# Side-chain swaps in a minibinder against a Roadblock/LAMTOR2 protein

The target is a Roadblock/LAMTOR2 domain-containing protein from Myxococcia.

Target sequence: MSWNPDQPDRRKNRSNVPSEAVKKQLEAIAQDGRLKAALLADEDGLTVVNIESDHDTESFAALAGFLWNTSKEIESVAGLTKIDQLTLTDPEGDTIICRFFELLGQPVVLGVIAADGDDSRRPFTDRAIAGIKRIFAQAQEDAQQGDV

Starting binder: MSRKLFAITVNDDSEDAAELKRRVANSLDDTALDFLLDNMEPGDTLEINAEYEGRDYIIRIKAA

Predicted starting complex, target first:
């Protein structure tokens, strides 16, 4: 009896599981950026993808959705455009970063938690966003070419 | 009567940055931002990365 660690998925549509590729991207960035948590959420505060952590994913995703809506209100009232990041830091340095962008025309939030705020996390979250965009673009391209 | 105090800074000295700072200060009571700020404890910081008048700014709001 043989066992294959790379067992192909019987579902036959690997583009319907971009969450695994996105999760791997988040795990890599979390390692490099020393992040305690990372997730991708939609504008309604529902988790799209997360990595395992000690944090309550549903609560974190809900906060991400709230911050996205808050960013839109700030834009409207203060006349700002393109708010693409909100960062919350407590005096101990615990930091929550939310990055706002779009995937296939839909608003999404990349949320991360870090143990300190002494270094900018923007290069790491920029890399995550670019990787996530590439993953979704590839999945869309595969679907258009009939890889369903 | 004491109110929660917030220090607002912007990472630039331009006239646009000064106007942005005033706009943010005037907005603290009018949005879900008010709700978020009410839940901040002294020493907590909210940082906003935004574009205003074609330039990128970082706005920091610190609870006193």
């Amino acid at each position: 009896m043989s066992w294959n660690p790379d067992q192909p998925d019987r579902r036959k549509n690997r583009s319907n599981v971009p969450s695994e590729a996105v999760k791997k991207q988040l795990e890599a960035i979390a390692q490099d950026g020393r992040l305690k948590a990372a997730l991708l959420a939609d504008e309604d505060g529902l988790t799209v993808v997360n990595i395992e952590s000690d944090h309550d994913t549903e609560s974190f995703a809900a906060l991400a959705g709230f911050l996205w809506n808050t960013s839109k209100e700030i834009e409207s009232v203060a006349g700002l455009t393109k708010i693409d990041q909100l960062t919350l830091t407590d005096p101990e340095g615990d930091t929550i970063i939310c990055r706002f962008f779009e995937l296939l025309g839909q608003p999404v939030v990349l949320g991360v938690i870090a143990a300190d705020g002494d270094d900018s996390r923007r290069p790491f979250t920029d890399r995550a966003i670019a990787g996530i965009k590439r993953i979704f673009a590839q999945a869309q391209e595969d679907a258009q070419q009939g890889d369903v | 009567m004491s109110r929660k105090l917030f220090a607002i800074t912007v990472n630039d000295d331009s006239e646009d940055a000064a106007e942005l700072k005033r706009r943010v200060a005037n907005s603290l009571d009018d949005t879900a931002l008010d709700f978020l700020l009410d839940n901040m404890e002294p020493g907590d910081t909210l940082e906003i990365n935004a574009e205003y008048e074609g330039r990128d700014y970082i706005i920091r709001i610190k609870a006193a």

All structures and outcomes below are predictions from a structural model, plausible but never measured.

## Asp44Asn + Leu46Lys + Ala50Met

It is through Asp44Asn + Leu46Lys + Ala50Met that the binder is modified, and its predicted affinity falls sharply. All three positions lie on the binder's second strand, which pairs with a target strand. Originally, Asp44 rests against the target's Asp90, Leu46 against its Leu86 and Leu88, and Ala50 against its Leu80 and Ile83.

The variant has no reliable placement on the target, so its contacts cannot be read. A charged lysine among leucines is a plausible cost, as is extra bulk at position 50. The starting design remains the current lead.

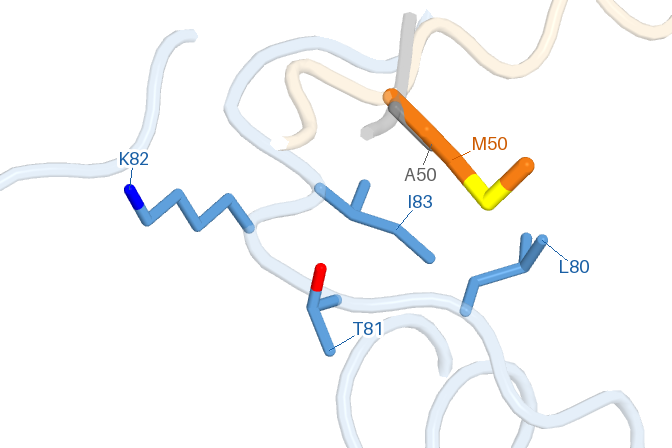
Ala50Met, laid onto the earlier design's pose near target Leu80 and Ile83, with the old side chain gray, the new one orange and target residues blue. Throughout, dashed lines are the polar contacts of just the one model drawn; a bond that most other predictions lack is treated as absent in the text.

## Leu33Trp + Ile48Tyr + Ala50Asp

When Leu33Trp + Ile48Tyr + Ala50Asp is applied, binding is expected to weaken greatly. Trp33, in the binder's second helix, still meets the target's Ile74, and Tyr48, on the strand, still meets its Ile83 and Leu86. Asp50 trades alanine's nonpolar contacts for a hydrogen bond to the backbone of target Lys82.

The whole binder shifts, and its Leu20 leaves target Leu80. Two larger rings and a charge may be too much for this hydrophobic surface, though their effects cannot be separated. The swaps are dropped.

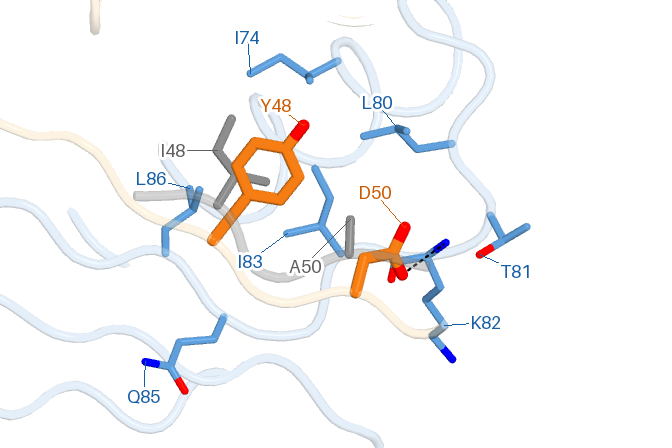
Ala50Asp and Ile48Tyr, with target Leu80, Lys82, Ile83 and Leu86.

## Arg23Lys + Asn49Gly + Glu51Lys

Consider Arg23Lys + Asn49Gly + Glu51Lys, which is predicted to worsen binding. In the binder's first helix, Arg23 lies against target Ala78 and hydrogen-bonds to its backbone, whereas lysine only grazes it. Gly49 keeps the strand pairing but has no side chain to lay on target Gln85.

Lys51 also stays paired, but loses glutamate's salt bridge to target Lys82 and puts a positive charge beside it. Any of these losses could contribute, and the current lead stands.

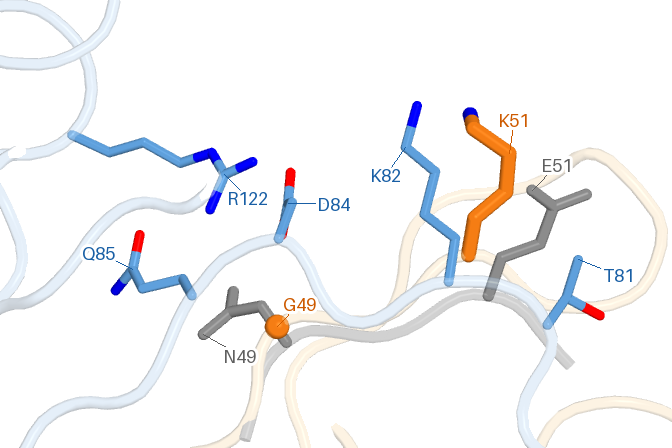
Asn49Gly and Glu51Lys, with target Thr81, Lys82, Asp84 and Gln85.

## Leu33Asp

If the binder is given Leu33Asp, it is expected to bind the target worse. Leucine at this helix position covers the target's Ile74. Aspartate gives up that contact and brings a negative charge close to the target's Glu73, while the neighboring binder Ala32 loses its backbone hydrogen bond to that glutamate.

This single swap suggests that position 33 needs a nonpolar side chain, with repulsion probably adding to the cost. Leucine stays.

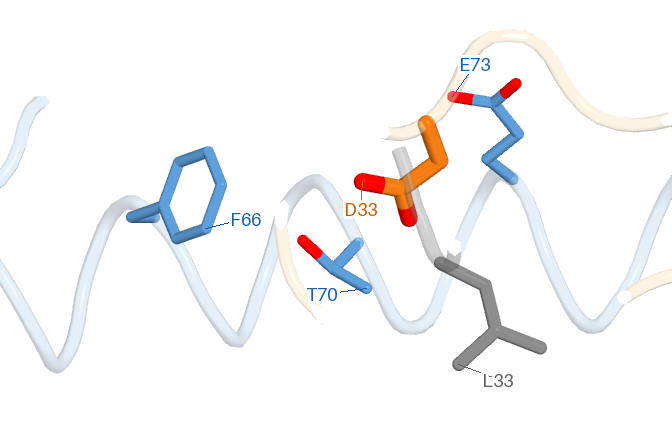
Leu33Asp, with the old binder laid onto the new pose, near target Phe66, Thr70 and Glu73.

## Arg23Lys + Ala50Phe + Glu51Leu

Predicted affinity after Arg23Lys + Ala50Phe + Glu51Leu is greatly reduced. The binder's Lys23 again hardly reaches target Ala78. Leu51 touches target Lys82 but cannot form a salt bridge, and the backbone pairing moves from target Thr81 to Lys82.

Phe50 meets the same target residues as alanine, Leu80 and Ile83, so its large ring finds no new partner and may crowd the loop they belong to. None of the swaps is kept.

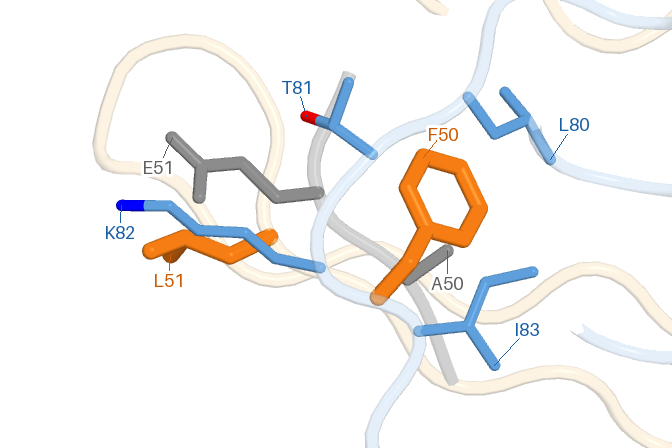
Ala50Phe and Glu51Leu, with target Leu80, Thr81, Lys82 and Ile83.

## Phe35Glu + Thr45Leu + Glu47Ser

It is through Phe35Glu + Thr45Leu + Glu47Ser that the binder is altered, and its predicted affinity holds roughly steady. Binder positions 45 and 47 pair with target Thr89 and Thr87 through the backbone, which the new residues do equally well. In the second helix, Glu35 lies against target Phe66 as phenylalanine did.

These positions appear tolerant, unless opposing effects cancel. With no clear gain, the current lead is unchanged.

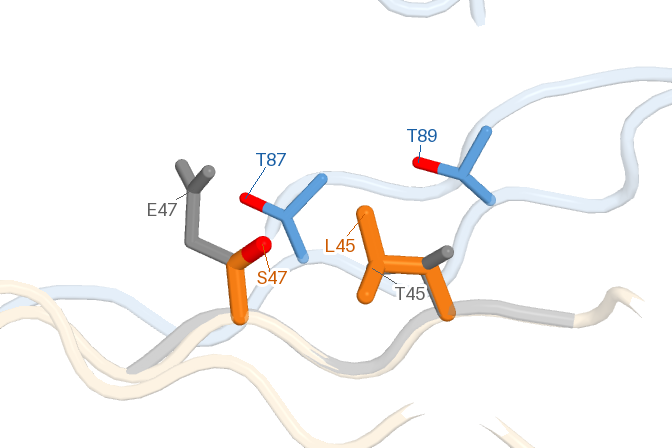
Glu47Ser and Thr45Leu, with target Thr87 and Thr89.

## Ala50Gly

When Ala50Gly is applied, the binder's modelled hold on the target strengthens. Alanine's methyl group presses on target Leu80 and Ile83, while glycine only brushes the loop from Leu80 to Ile83. The binder's Tyr52 also leaves target Leu80 and rests on Gly79.

The contacts alone do not explain the gain. Perhaps removing the side chain lets the strand settle against the loop, which would fit the poor results of variants carrying Met, Asp or Phe here. This variant becomes the current lead, and Gly50 is carried forward.

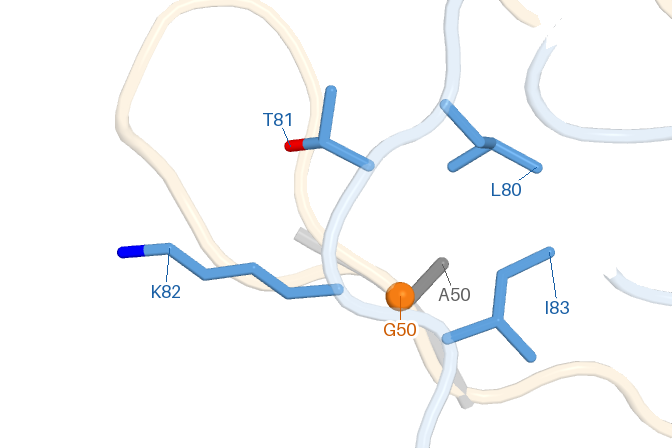
Ala50Gly, with target Leu80, Thr81, Lys82 and Ile83.

## Leu20Asn + Leu46Phe + Glu47Ala

Consider Leu20Asn + Leu46Phe + Glu47Ala, which is expected to worsen binding severely. In the current lead, Leu20 reaches from the first helix to target Leu80, Leu46 sits on target Leu86 and Leu88, and Glu47 pairs with target Thr87.

No dependable complex emerges for the variant. Since position 47 accepted serine earlier, the likelier causes are a polar side chain at 20 or a rigid ring at 46. The swaps are set aside.

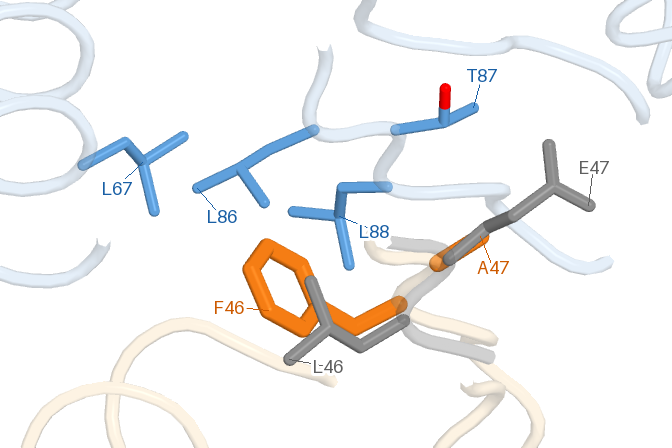
Leu46Phe and Glu47Ala, with target Leu67, Leu86, Thr87 and Leu88.

## Asn49Thr

If the binder is given Asn49Thr, it is predicted to bind less well. Threonine preserves the backbone hydrogen bonds to target Asp84 and Gln85, but loses asparagine's side-chain contact with Gln85.

Threonine generally suits strands, so the missing contact is the more probable explanation, and the earlier Gly49 variant lacked it too. The current lead keeps Asn49.

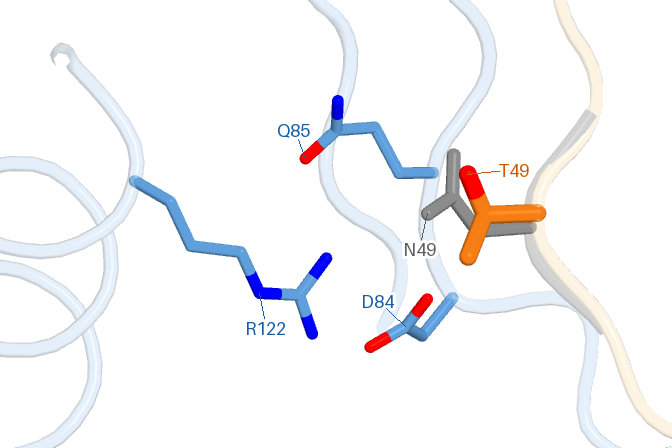
Asn49Thr, with target Asp84, Gln85 and Arg122.

## Ser27Gly

Predicted affinity after Ser27Gly is reduced. Ser27, in the binder's first helix, sits against target Val77, which glycine scarcely touches. Farther away, the binder's Ala32 loses target Thr70 and its Leu46 loses target Leu88.

Glycine removes a contact and also tends to destabilize helices, so it may loosen the binder's seating as a whole. Serine is retained.

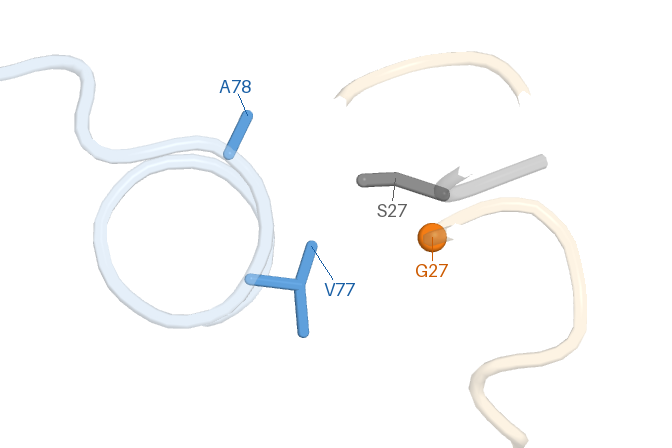
Ser27Gly, with target Val77 and Ala78.

## Ala32Gln + Leu33His + Glu47Phe

It is through Ala32Gln + Leu33His + Glu47Phe that the binder is changed, and its predicted affinity falls. In the second helix, Gln32 hydrogen-bonds to target Glu73 and still touches Thr70, but loses alanine's contact with Phe66. His33 leaves target Ile74 and finds no stable partner. On the strand, Phe47 adds side-chain contact with target Thr87.

The new contacts apparently fail to offset the lost hydrophobic ones, in keeping with the result for Leu33Asp. The current lead stands.

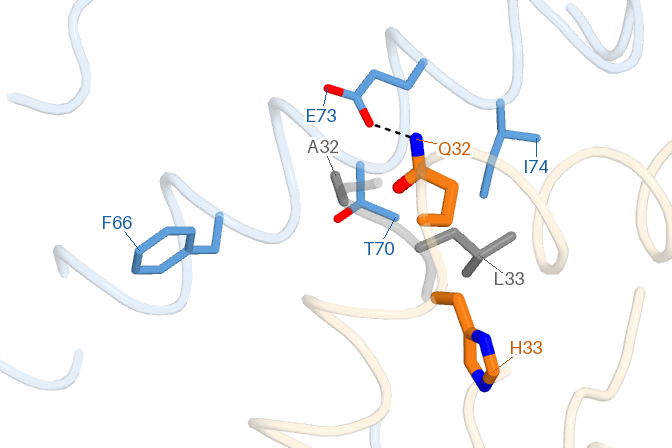
Ala32Gln and Leu33His, with target Phe66, Thr70, Glu73 and Ile74.

## Leu20Trp + Leu36Phe + Ile48Val

When Leu20Trp + Leu36Phe + Ile48Val is applied, computed binding weakens greatly. Each new side chain keeps its predecessor's target partners: Leu80 for Trp20, Phe66, Leu67 and Leu88 for Phe36, and Ile83 and Leu86 for Val48. Elsewhere, the binder's Ala32 and Asp44 lose target Thr70 and Asp90.

These modest changes do not account for so large a drop. Shape may matter as much as hydrophobicity, with two side chains growing and one shrinking in a close-fitting region. The variant is dropped.

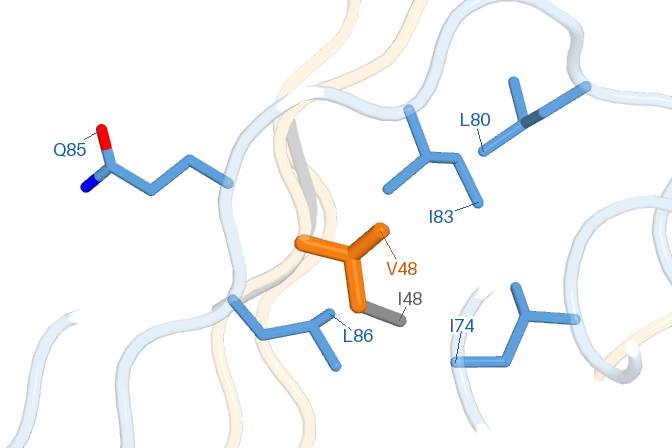
Ile48Val, with target Ile74, Leu80, Ile83 and Leu86.

## Leu36Asn + Glu47His + Tyr52Trp

Consider Leu36Asn + Glu47His + Tyr52Trp, which is predicted to worsen binding. The binder's Leu36 bridges Phe66 and Leu67 on the target's helix and Leu88 on its strand. Asparagine keeps Phe66 and hydrogen-bonds to target Thr70, but lets go of both leucines.

His47 preserves the strand pairing, and Trp52 touches target Leu80 in place of Gly79. The lost hydrophobic bridge is a reasonable suspect, though it is not tested alone. The current lead is unchanged.

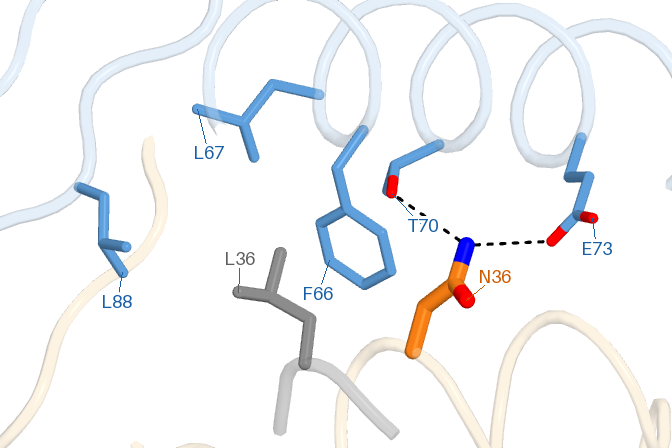
Leu36Asn, with target Phe66, Leu67, Thr70 and Leu88.

## Asp30Ser + Ala32Leu + Phe35Tyr

If the binder is given Asp30Ser + Ala32Leu + Phe35Tyr, it is expected to bind the target better. In the loop before the second helix, Ser30 keeps aspartate's contact with target Val77, removes a negative charge near target Glu73 and hydrogen-bonds to it. Leu32 retains alanine's contacts and extends its packing to target Asn69 and Glu73. Tyr35 lies on target Phe66 as before.

The binder's Leu33 also gains contact with target Thr70 and a backbone hydrogen bond to Glu73. Better charge matching and fuller coverage of the target helix probably both help, but no swap can be credited alone. All three join Gly50 in the current lead.

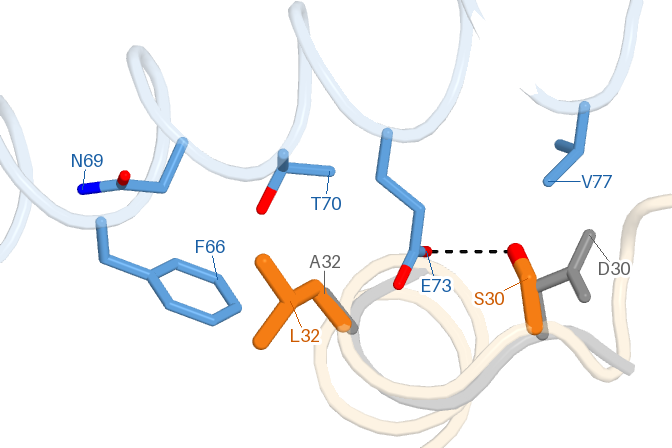
Ala32Leu and Asp30Ser, with target Phe66, Asn69, Thr70, Glu73 and Val77.

## Leu46Gln + Glu47Asp + Ile48Glu

Predicted affinity after Leu46Gln + Glu47Asp + Ile48Glu is sharply reduced. In the current lead, Leu46 and Ile48 cover the target's Ile83, Leu86 and Leu88, while Glu47 pairs with its Thr87.

The variant cannot be placed on the target with any certainty. Burying an amide and a carboxylate against that patch would mean stripping away their water with little in return, a likely reason for the loss. The swaps are not kept.

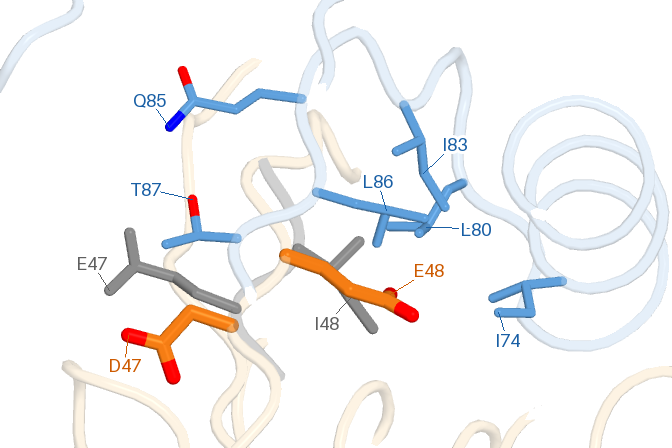
Ile48Glu and Glu47Asp, with target Ile83, Leu86 and Thr87.

## Leu46Trp

It is through Leu46Trp that the binder is modified, and its predicted affinity falls steeply. Tryptophan keeps leucine's contacts with target Leu86 and Leu88 and reaches on to Leu67 and Thr70. However, the binder's Thr31 and Leu32 lose their backbone hydrogen bonds to target Glu73, and Leu32 leaves target Asn69.

The ring may act as a wedge that lifts the binder's helix. Variants with Lys, Phe or Gln here also fare very badly, suggesting that both leucine's shape and its nonpolar character matter. Leu46 stays.

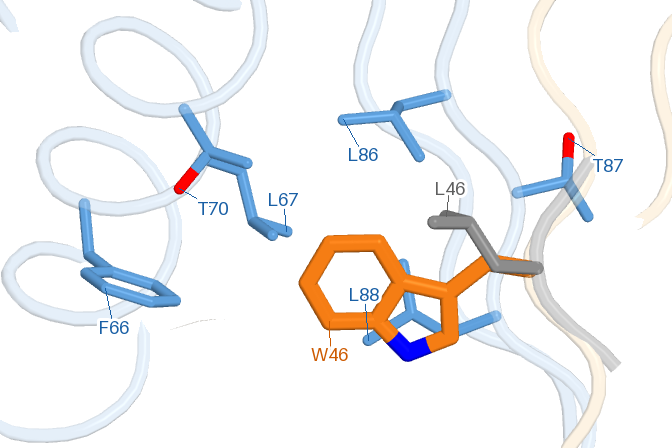
Leu46Trp, with target Leu67, Thr70, Leu86 and Leu88.

## What this target wants from a binder

The best design carries Asp30Ser + Ala32Leu + Phe35Tyr + Ala50Gly. It is predicted to bind far better than the starting design, with a confidently modelled interface.

Final binder: MSRKLFAITVNDDSEDAAELKRRVANSLDSTLLDYLLDNMEPGDTLEINGEYEGRDYIIRIKAA

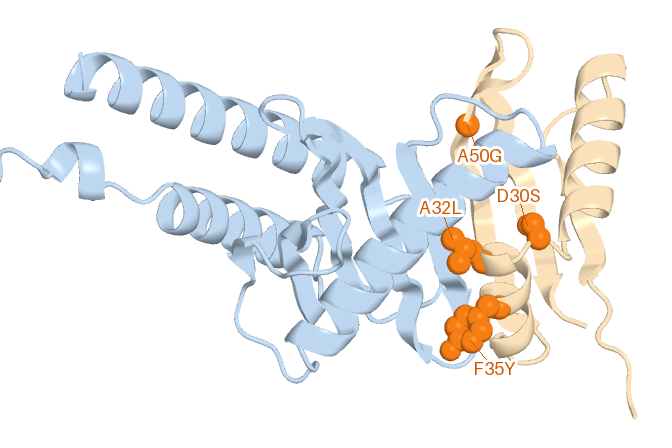
The whole final complex, with the target pale blue, the binder pale orange and the side chains that differ from the start as orange spheres.

The predictions favor a binder strand paired along the target from Thr81 to Thr89, backed by medium-sized aliphatic side chains. Binder Leu46 and Ile48 cover the target's strand and Ile83, Leu33 covers its Ile74, Leu36 bridges its helix and strand, and Leu20 meets its Leu80. Leucines 33 and 46 are supported by single swaps, and the others only by combined ones.

Around that core, the predictions favor glycine at binder position 50, Asn49 against target Gln85 and Ser27 against target Val77. They also lean toward keeping Glu51 opposite target Lys82 and Arg23 against target Ala78. Near target Glu73, they favor the combination that includes a neutral hydrogen-bond donor at 30 and leucine at 32. Binder positions 35, 45 and 47 appear more forgiving.

The changes to avoid, by these predictions, are polar groups or large rings in the aliphatic core, bulk at position 50, glycine at position 27 and negative charge beside target Glu73. Added contacts seem to help only when the binder's strand and helices stay seated.